# Tuning an antibody against the SEP domain of a fission yeast UBX protein

The starting design is an antibody Fv, made of a heavy chain (HC) and a light chain (LC), modelled against the SEP domain of UBX domain-containing protein 3 from Schizosaccharomyces pombe.

Target sequence: PLRRTLYFWRNGFSVDDGPIYTYDDPANQEMLRYINSGRAPLHLLGVSMNQPIDVVVQHRMDEDYV

Starting design: VH: QVQLVQSGAEVKKPGASVKVSCKGSGYSSNINFIHWVRQAPGQRLEWIGEIDTLVGSTYYNQKFKGRVTLTVDISASTAYMELSSLRSEDTAVYYCARYSPSEDWFVPMSVWGQGTLVTVSS VL: DVVMTQSPLSLPVTPGEPASISCRSSQSLLLDEGRNLLNWYLQKPGQSPQLLIYGASDRFSGVPDRFSGSGSGTDFTLKISRVEAEDVGVYYCMQTLETPYTFGQGTKVEIK

This is the structural model for those sequences.
């Protein structure tokens, strides 16, 4: 399976070396709610339907993503 | 050891309000999504709503029609549920719950507080 | 709301025997990526609920391997291969597909 790392920074979340999704955007807040329900947002993770993935969560709440 | 510690039991009269606290840890270092669930005597578990610890976004079970307010104090690592206009059928044990902060994917409501009995009687 | 229906509602068992609990949802809990948004909980007498199974079949950390979950879509099963005295309590299934998140009626497992 593909590996993806989901980072939670002080200013937003990102996947691997991808762009920041800031917490003040309502669309990103809705995505967080879906993640909280146990869903894997495929477009955020950059994977197709039925692709096995292994997601690792990293908490970096003391740093901003640059 | 319990990761979520709730405030003590409450006895209220109909029409009053109650505010239950749920103290956790690590809200400033980990993302948390706090859920509230109640259980009336002999009844099934009933989801009340959820709040995130990032921006305070809330989502409520419509059944409560504006009687419930969820808030969070990030610096105190404490979530609150306030239920107003209490009725006798609101007598229940109220639980807070969150995911376990691990490296694995989010598993909703995997860690629960000890519960808070709220009794509404005349 | 998604309606969760459990059967049986009462399940007396002899220690050492297997037990099986059914949960049916009013709509499919299966996501396009192959995951089912279905959790199983045990509420022991006088305690808070504790998570046993998530994603229909994944055992939560620290849960004994005598507990297993199966099923997909609308029909799910929790099995206990050999019931022990500490397994008594009420078992609930729960869906997180859409709010309000909903629980089944519960299945009370007790030693007969």
């Amino acid at each position: 399976p593909l590996r993806r790392t989901l980072y939670f920074w002080r200013n937003g979340f990102s996947v691997d070396d991808g762009p920041i999704y800031t917490y003040d955007d309502p669309a990103n807040q809705e995505m967080l709610r879906y993640i909280n329900s146990g869903r894997a947002p495929l477009h955020l993770l950059g994977v197709s339907m039925n692709q096995p993935i292994d997601v690792v969560v990293q908490h970096r709440m003391d740093e901003d993503y640059v | 050891q319990v990761q979520l510690v709730q405030s003590g039991a409450e006895v209220k009269k109909p029409g009053a309000s109650v505010k239950v606290s749920c103290k956790g840890s690590g809200y400033s270092s980990n993302i948390n999504f706090i859920h509230w669930v109640r259980q009336a005597p002999g009844q099934r578990l009933e989801w009340i709503g959820e709040i995130d610890t990032l921006v305070g976004s809330t989502y409520y079970n419509q059944k409560f029609k504006g009687r419930v307010t969820l808030t969070v104090d990030i610096s105190a690592s404490t979530a609150y549920m306030e239920l107003s206009s209490l009725r006798s059928e609101d007598t229940a044990v109220y639980y807070c719950a969150r995911y376990s902060p691990s490296e694995d994917w989010f598993v909703p409501m995997s860690v629960w507080g000890q519960g808070t009995l709220v009794t509404v009687s005349s | 709301d998604v309606v969760m229906t459990q059967s049986p509602l009462s399940l007396p068992v002899t220690p050492g025997e297997p037990a099986s609990i059914s949960c049916r949802s009013s709509q499919s809990l299966l996501l396009d990526e192959g995951r089912n948004l279905l959790n199983w909980y045990l509420q022991k007498p006088g305690q808070s609920p504790q998570l046993l199974i998530y994603g229909a079949s994944d055992r939560f950390s620290g849960v004994p391997d005598r507990f297993s979950g199966s099923g997909s879509g609308t029909d799910f099963t929790l099995k206990i291969s050999r019931v022990e005295a500490e397994d008594v309590g009420v078992y609930y299934c729960m869906q997180t597909l859409e709010t309000p998140y909903t629980f089944g009626q519960g299945t009370k497992v007790e030693i007969k």

Every structure and binding outcome here is a prediction, with no experimental measurement behind it. Binder residues carry an HC or LC prefix, and all others belong to the target. Numbering runs sequentially along each chain, without an antibody numbering scheme.

The Fv sits over the target helix bearing L32, R33, I35 and N36. HC F33 rests on this helix, while HC H35 and HC E50 hydrogen-bond to N36. The heavy-chain loops also reach the neighbouring strands, and the light chain meets the stretch from S37 to L42. Each candidate is made from, and compared with, the working design, meaning the best so far.

## The helix and the strands beside it

The first candidate carries HC V55I in CDR-H2, where valine lies against Q29. With this substitution, the predicted interaction is essentially undisturbed, and the working design stays. Isoleucine meets the same residue, so its extra carbon seems to add little here.

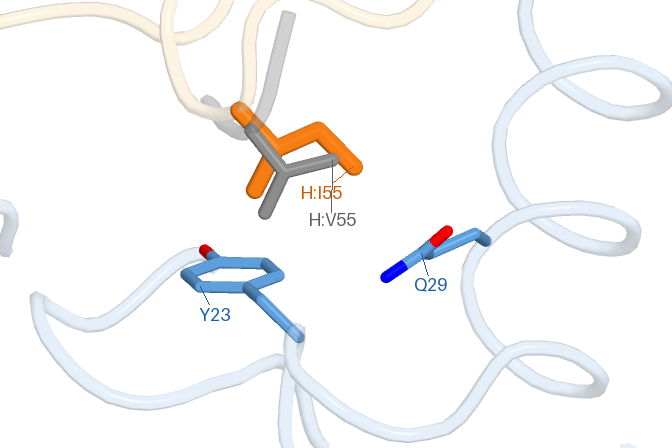
HC V55I near target Y23 and Q29, with the old side chain gray, the new one orange and target residues blue. Here and below, any dashes link polar atoms that lie close in one sampled model; only those that persist from model to model count as bonds in the text.

Next, HC V55I joins HC S28R, HC W105F and LC E33D. The serine grazes M61, the tryptophan covers L6, I35, R39 to P41 and V55, and the glutamate touches L42 and hydrogen-bonds to the A40 backbone. At a glance, the set looks binding-neutral in the model and is set aside. HC F105 settles against F8, I35 and N36, and HC I55 reaches Y23, perhaps offsetting the hydrogen bonds lost with the tryptophan and glutamate.

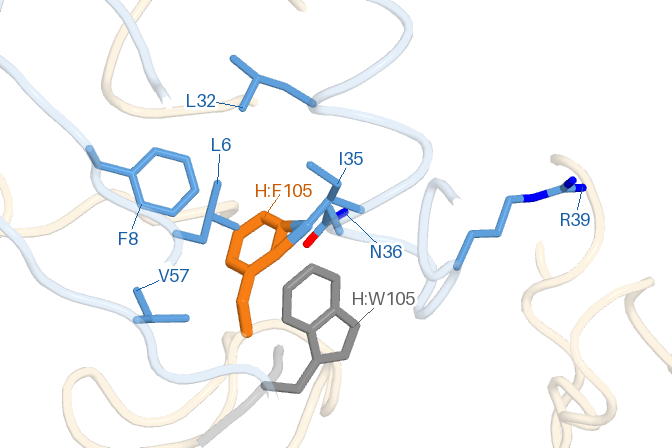
HC W105F among target residues including F8, I35, N36 and R39.

Another candidate pairs HC P101D, at a proline without a stable target contact, with LC T99E, at a threonine that just reaches R33. Compared with the working design, it produces roughly equivalent predicted binding and is not kept. LC E99 forms a salt bridge with R33, and the HC D101 backbone bonds to H59. However, HC N30 lets go of H59, so gains and losses may cancel.

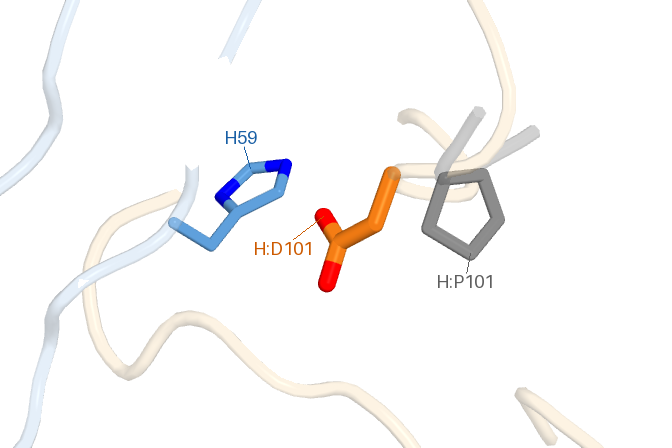
HC P101D beside target H59.

LC T99E returns with HC D104R, which replaces an aspartate skimming V57. This variant may well bind slightly more tightly, by prediction, and it becomes the working design. HC R104 only brushes target V55, while LC E99 again pairs with the positive R33. That bridge plausibly helps, but it also appeared in the previous, neutral candidate, so neither substitution can claim the gain.

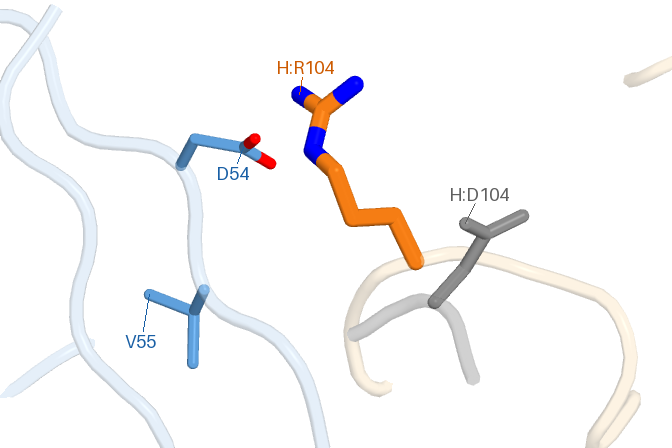
HC D104R near target D54 and V55.

## CDR-H3 and the loop around R39

The next candidate combines HC Y59W, HC W105K, LC D32G and LC T96S. The tyrosine leans on R33, the tryptophan spans a patch including L6, I35 and A40, the aspartate grazes M49, and the threonine hydrogen-bonds to the S37 backbone. As for binding, it is predicted to be looser, and the set is dropped. No reliable bound arrangement emerges, so contacts cannot explain the loss. A charged lysine on a largely nonpolar patch is one possible cause.

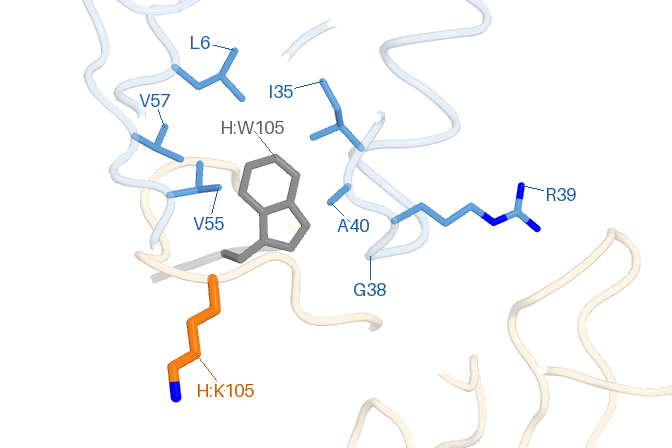
HC W105K with target residues including L6, I35, R39 and A40.

HC P101D now comes alone, at a proline that still lacks a lasting contact. The substitution leaves the modelled interaction about as strong as before and is not retained. The aspartate finds no steady partner either, which may explain why, although nearby HC E103 gains a backbone bond to V57.

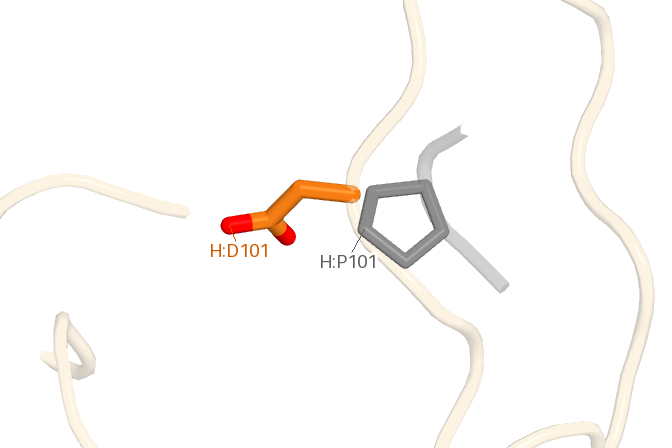
HC P101D, with no target residue near enough to be drawn.

HC P101D is then grouped with HC V55I, LC L31D and LC E33D. The valine only skims Q29, the leucine rests on R39, and the glutamate contacts A40 and L42. On a first look at the prediction, the group seems to help binding, and all four substitutions enter the working design.

HC I55 now lies against Y23 and Q29, LC D33 hydrogen-bonds to Y34, and HC D101 brushes V57 and H59. LC D31 stays on R39, where a negative charge should be welcome. HC L54 also gains F8 and L32. Only LC L31D is absent from the earlier neutral candidates, but the benefit could still depend on the combination.

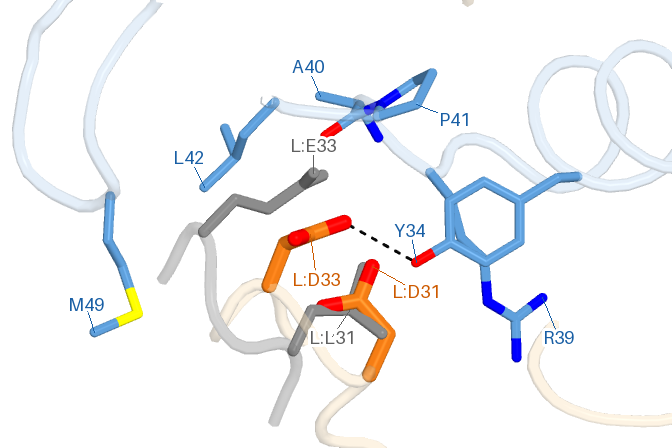
LC E33D and LC L31D near target residues including Y34, R39, A40 and L42.

LC L97F alters a CDR-L3 residue whose backbone hydrogen-bonds to R39. Relative to the working design, it gives tighter computed binding and is carried forward. The backbone bond persists and the ring gains no clear target partner, so the contacts leave this improvement unexplained.

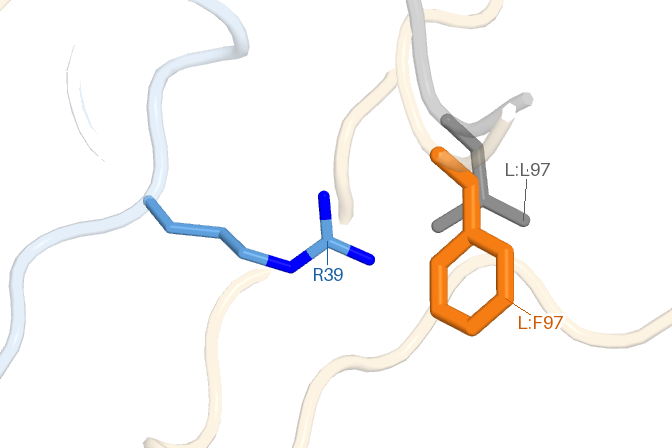
LC L97F beside target R39.

## The strand edge and the ends of the helix

HC D52F, HC D101L, HC E103S and HC W105F arrive together. HC D52 grazes L32, HC D101 skims the strand around target V55, HC E103 pairs with that strand's backbone, and HC W105 now rests on A40 and I53. Taken as a whole, the variant is expected to bind about as tightly as the working design, which stays. HC F52 covers Y23 and L32, while HC L101 and HC F105 meet nonpolar strand residues. The added packing may be offset by losses such as the bond from HC E50 to N36.

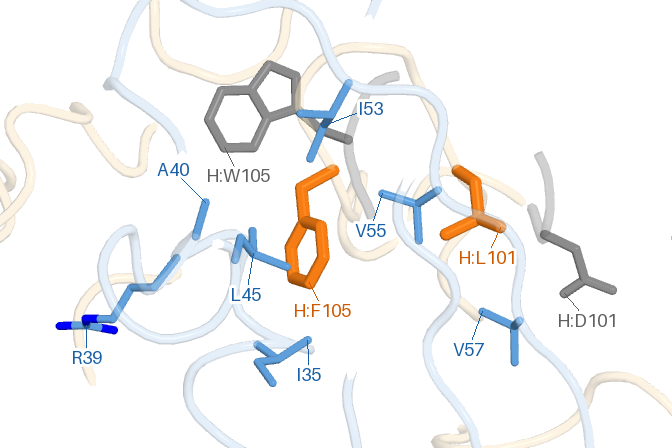
HC W105F and HC D101L with target residues including I35, I53, V55 and V57.

HC I55N puts a short polar side chain where isoleucine touches Y23 and Q29. The predicted verdict is looser binding, so isoleucine remains. Asparagine loses Y23 and scarcely reaches Q29, and both HC H35 and HC E50 lose their bonds to N36. Poorer contact here may unsettle the hold on the helix.

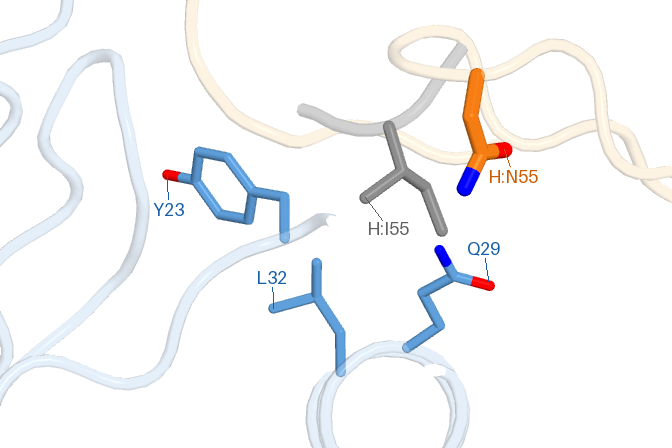
HC I55N near target Y23, Q29 and L32.

The following candidate combines HC S28E, HC N30E, HC I55V and LC T96G. The serine and asparagine sit by H59, the isoleucine on Y23 and Q29, and the threonine on S37. Owing to these substitutions, the predicted interaction is undermined, and none is kept. Valine gives up Y23, glycine has no hydroxyl for the S37 backbone, and HC H35 loses its bond to N36. Any of these could contribute.

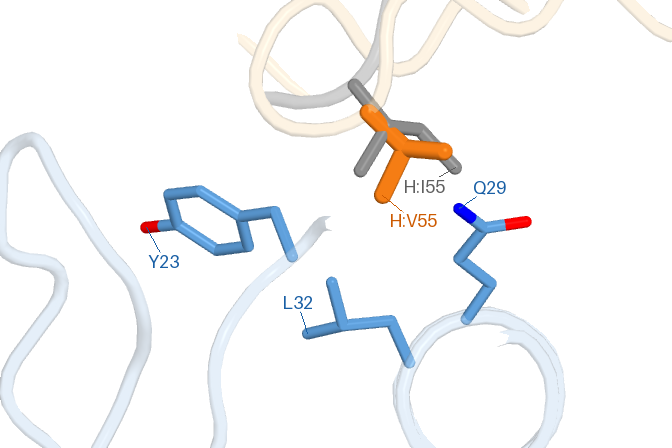
HC I55V with target Y23, Q29 and L32.

HC W105I removes the large ring lying on A40 and I53. A quick reading of the model suggests it is binding-neutral, and tryptophan stays. HC I105 loses those contacts but forms a backbone-to-backbone hydrogen bond with target V55. The loop apparently adjusts to a smaller nonpolar residue.

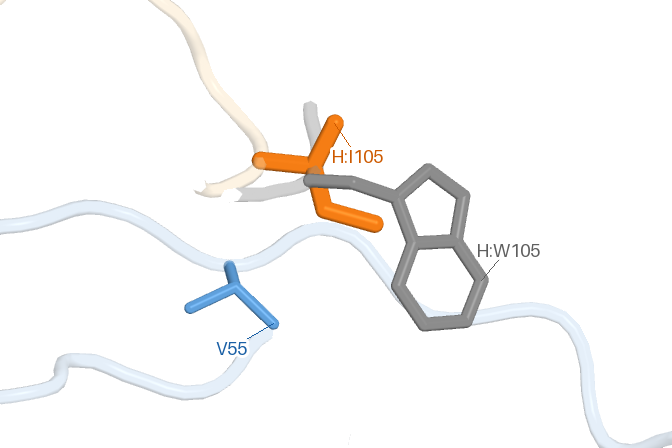
HC W105I near target V55, with the old binder overlaid on the new pose.

HC R104Y is paired with LC T96Q. The arginine lightly touches P1 and I53 to V55, while the threonine bonds to the S37 backbone. Against the working design, the pair produces far looser predicted binding and is discarded. The longer glutamine loses the S37 bond, and HC E103 ends up close to the similarly negative D54. Removing the neighbouring arginine may leave that repulsion unbalanced, though the two substitutions cannot be separated.

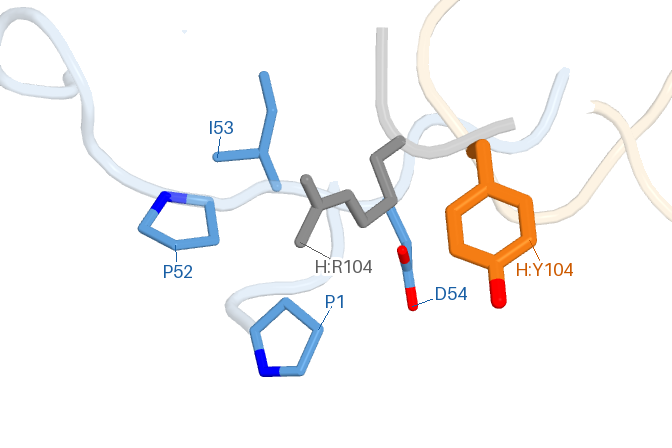
HC R104Y near target P1, P52, I53 and D54.

## The nonpolar surface around F8 and Y23

HC F33G removes the CDR-H1 ring that contacts F8, L32 and N36. Taken alone, it may well weaken binding, according to the model, so phenylalanine is retained. Glycine makes no lasting contact, and HC H35 loses its bond to N36, although HC D52 gains one. The ring probably both covers nonpolar surface and helps position its polar neighbours.

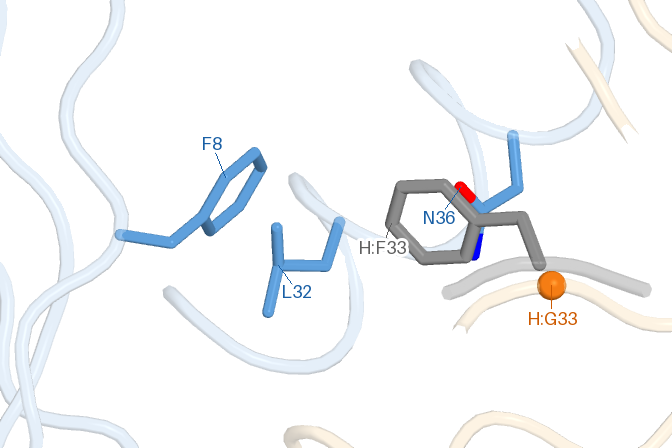
HC F33G with target F8, L32 and N36.

HC L54V shortens a leucine nestled among F8, Y23, L32 and M61. This candidate is predicted to bind more loosely and is passed over. Valine keeps only Y23, and a new salt bridge between HC R104 and D54 does not make up the difference. Reach seems to matter here as well as hydrophobicity.

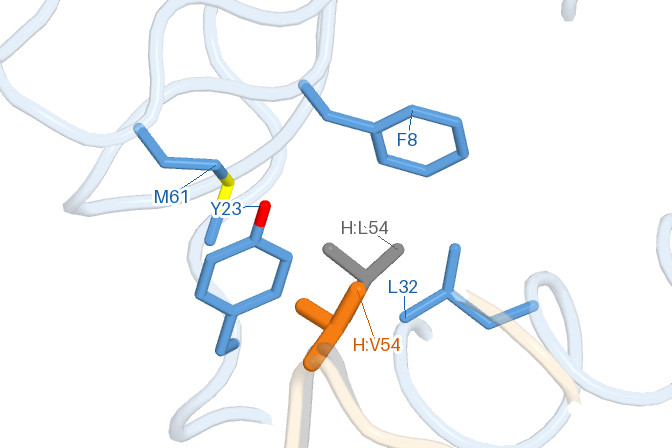
HC L54V among target F8, Y23, L32 and M61.

HC F106Q replaces a ring resting on I35, N36 and V57 with a polar amide. Because of it, the computed interaction weakens, and the working design is unchanged. Glutamine only grazes F8, V57 and H59, the binder shifts, and HC L54 loses F8 and Y23. This suggests that the ring helps seat more than its own loop.

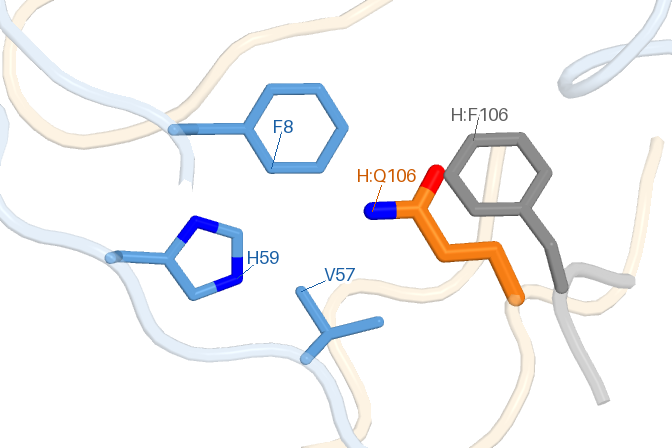
HC F106Q near target F8, V57 and H59, with the old binder overlaid on the new pose.

HC D52F and HC I55Q change the aspartate skimming L32 and the isoleucine on Y23 and Q29. In brief, the pair seems neutral for predicted binding and is not adopted. HC F52 covers Y23 and L32. Unlike the shorter asparagine, HC Q55 keeps contact with Y23, hydrogen-bonding to its backbone and to Q29. These gains may be balanced by HC E50 losing N36 and HC F33 losing F8.

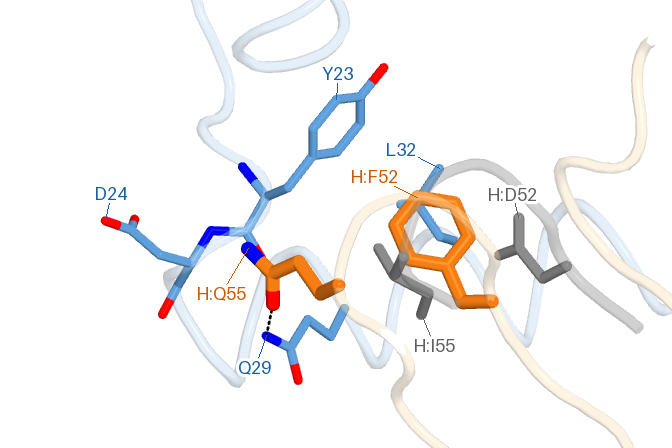
HC I55Q and HC D52F with target Y23, D24, Q29 and L32.

## The whole interface

The best design overall is the one completed by LC L97F. It also carries HC V55I, HC P101D, HC D104R, LC L31D, LC E33D and LC T99E. Its predicted binding is far better than that of the starting design, and its interface is modelled with moderate confidence.

Final design: VH: QVQLVQSGAEVKKPGASVKVSCKGSGYSSNINFIHWVRQAPGQRLEWIGEIDTLIGSTYYNQKFKGRVTLTVDISASTAYMELSSLRSEDTAVYYCARYSDSERWFVPMSVWGQGTLVTVSS VL: DVVMTQSPLSLPVTPGEPASISCRSSQSLLDDDGRNLLNWYLQKPGQSPQLLIYGASDRFSGVPDRFSGSGSGTDFTLKISRVEAEDVGVYYCMQTFEEPYTFGQGTKVEIK

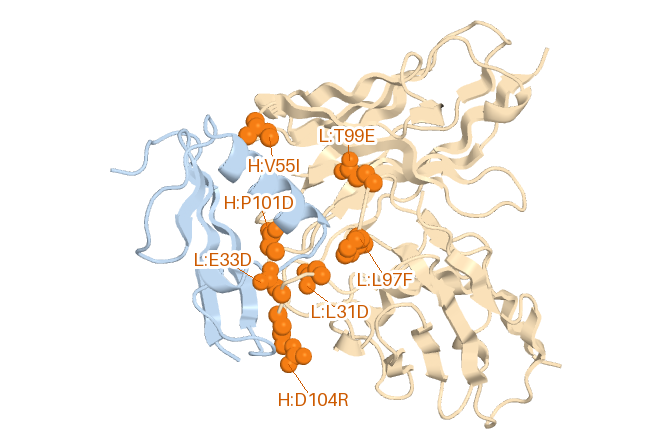
The final complex, with the target pale blue, the binder pale orange and side chains that differ from the start shown as orange spheres.

The predictions favor large hydrophobic side chains over target F8, Y23, L32 and I35. Single substitutions give the clearest support to HC F33, HC L54 and HC F106. HC position 55 does well with isoleucine or, in the starting context, valine, and it accepts glutamine alongside HC F52. HC position 105 is forgiving of smaller nonpolar residues. Phenylalanine is preferred to leucine at LC position 97, for reasons that remain unclear.

Around this core, the favored design hydrogen-bonds to N36 through HC H35 and HC E50, and to the S37 backbone through LC T96. It also places acidic LC E99 and LC D31 against R33 and R39, although their support comes only from combinations.

The predictions argue against stripping the ring from HC F33, shortening HC L54, making HC F106 polar or placing asparagine at HC position 55. With less certainty, since other substitutions came along, they also discourage replacing LC T96, putting lysine at HC position 105 and leaving an unbalanced negative charge near target D54.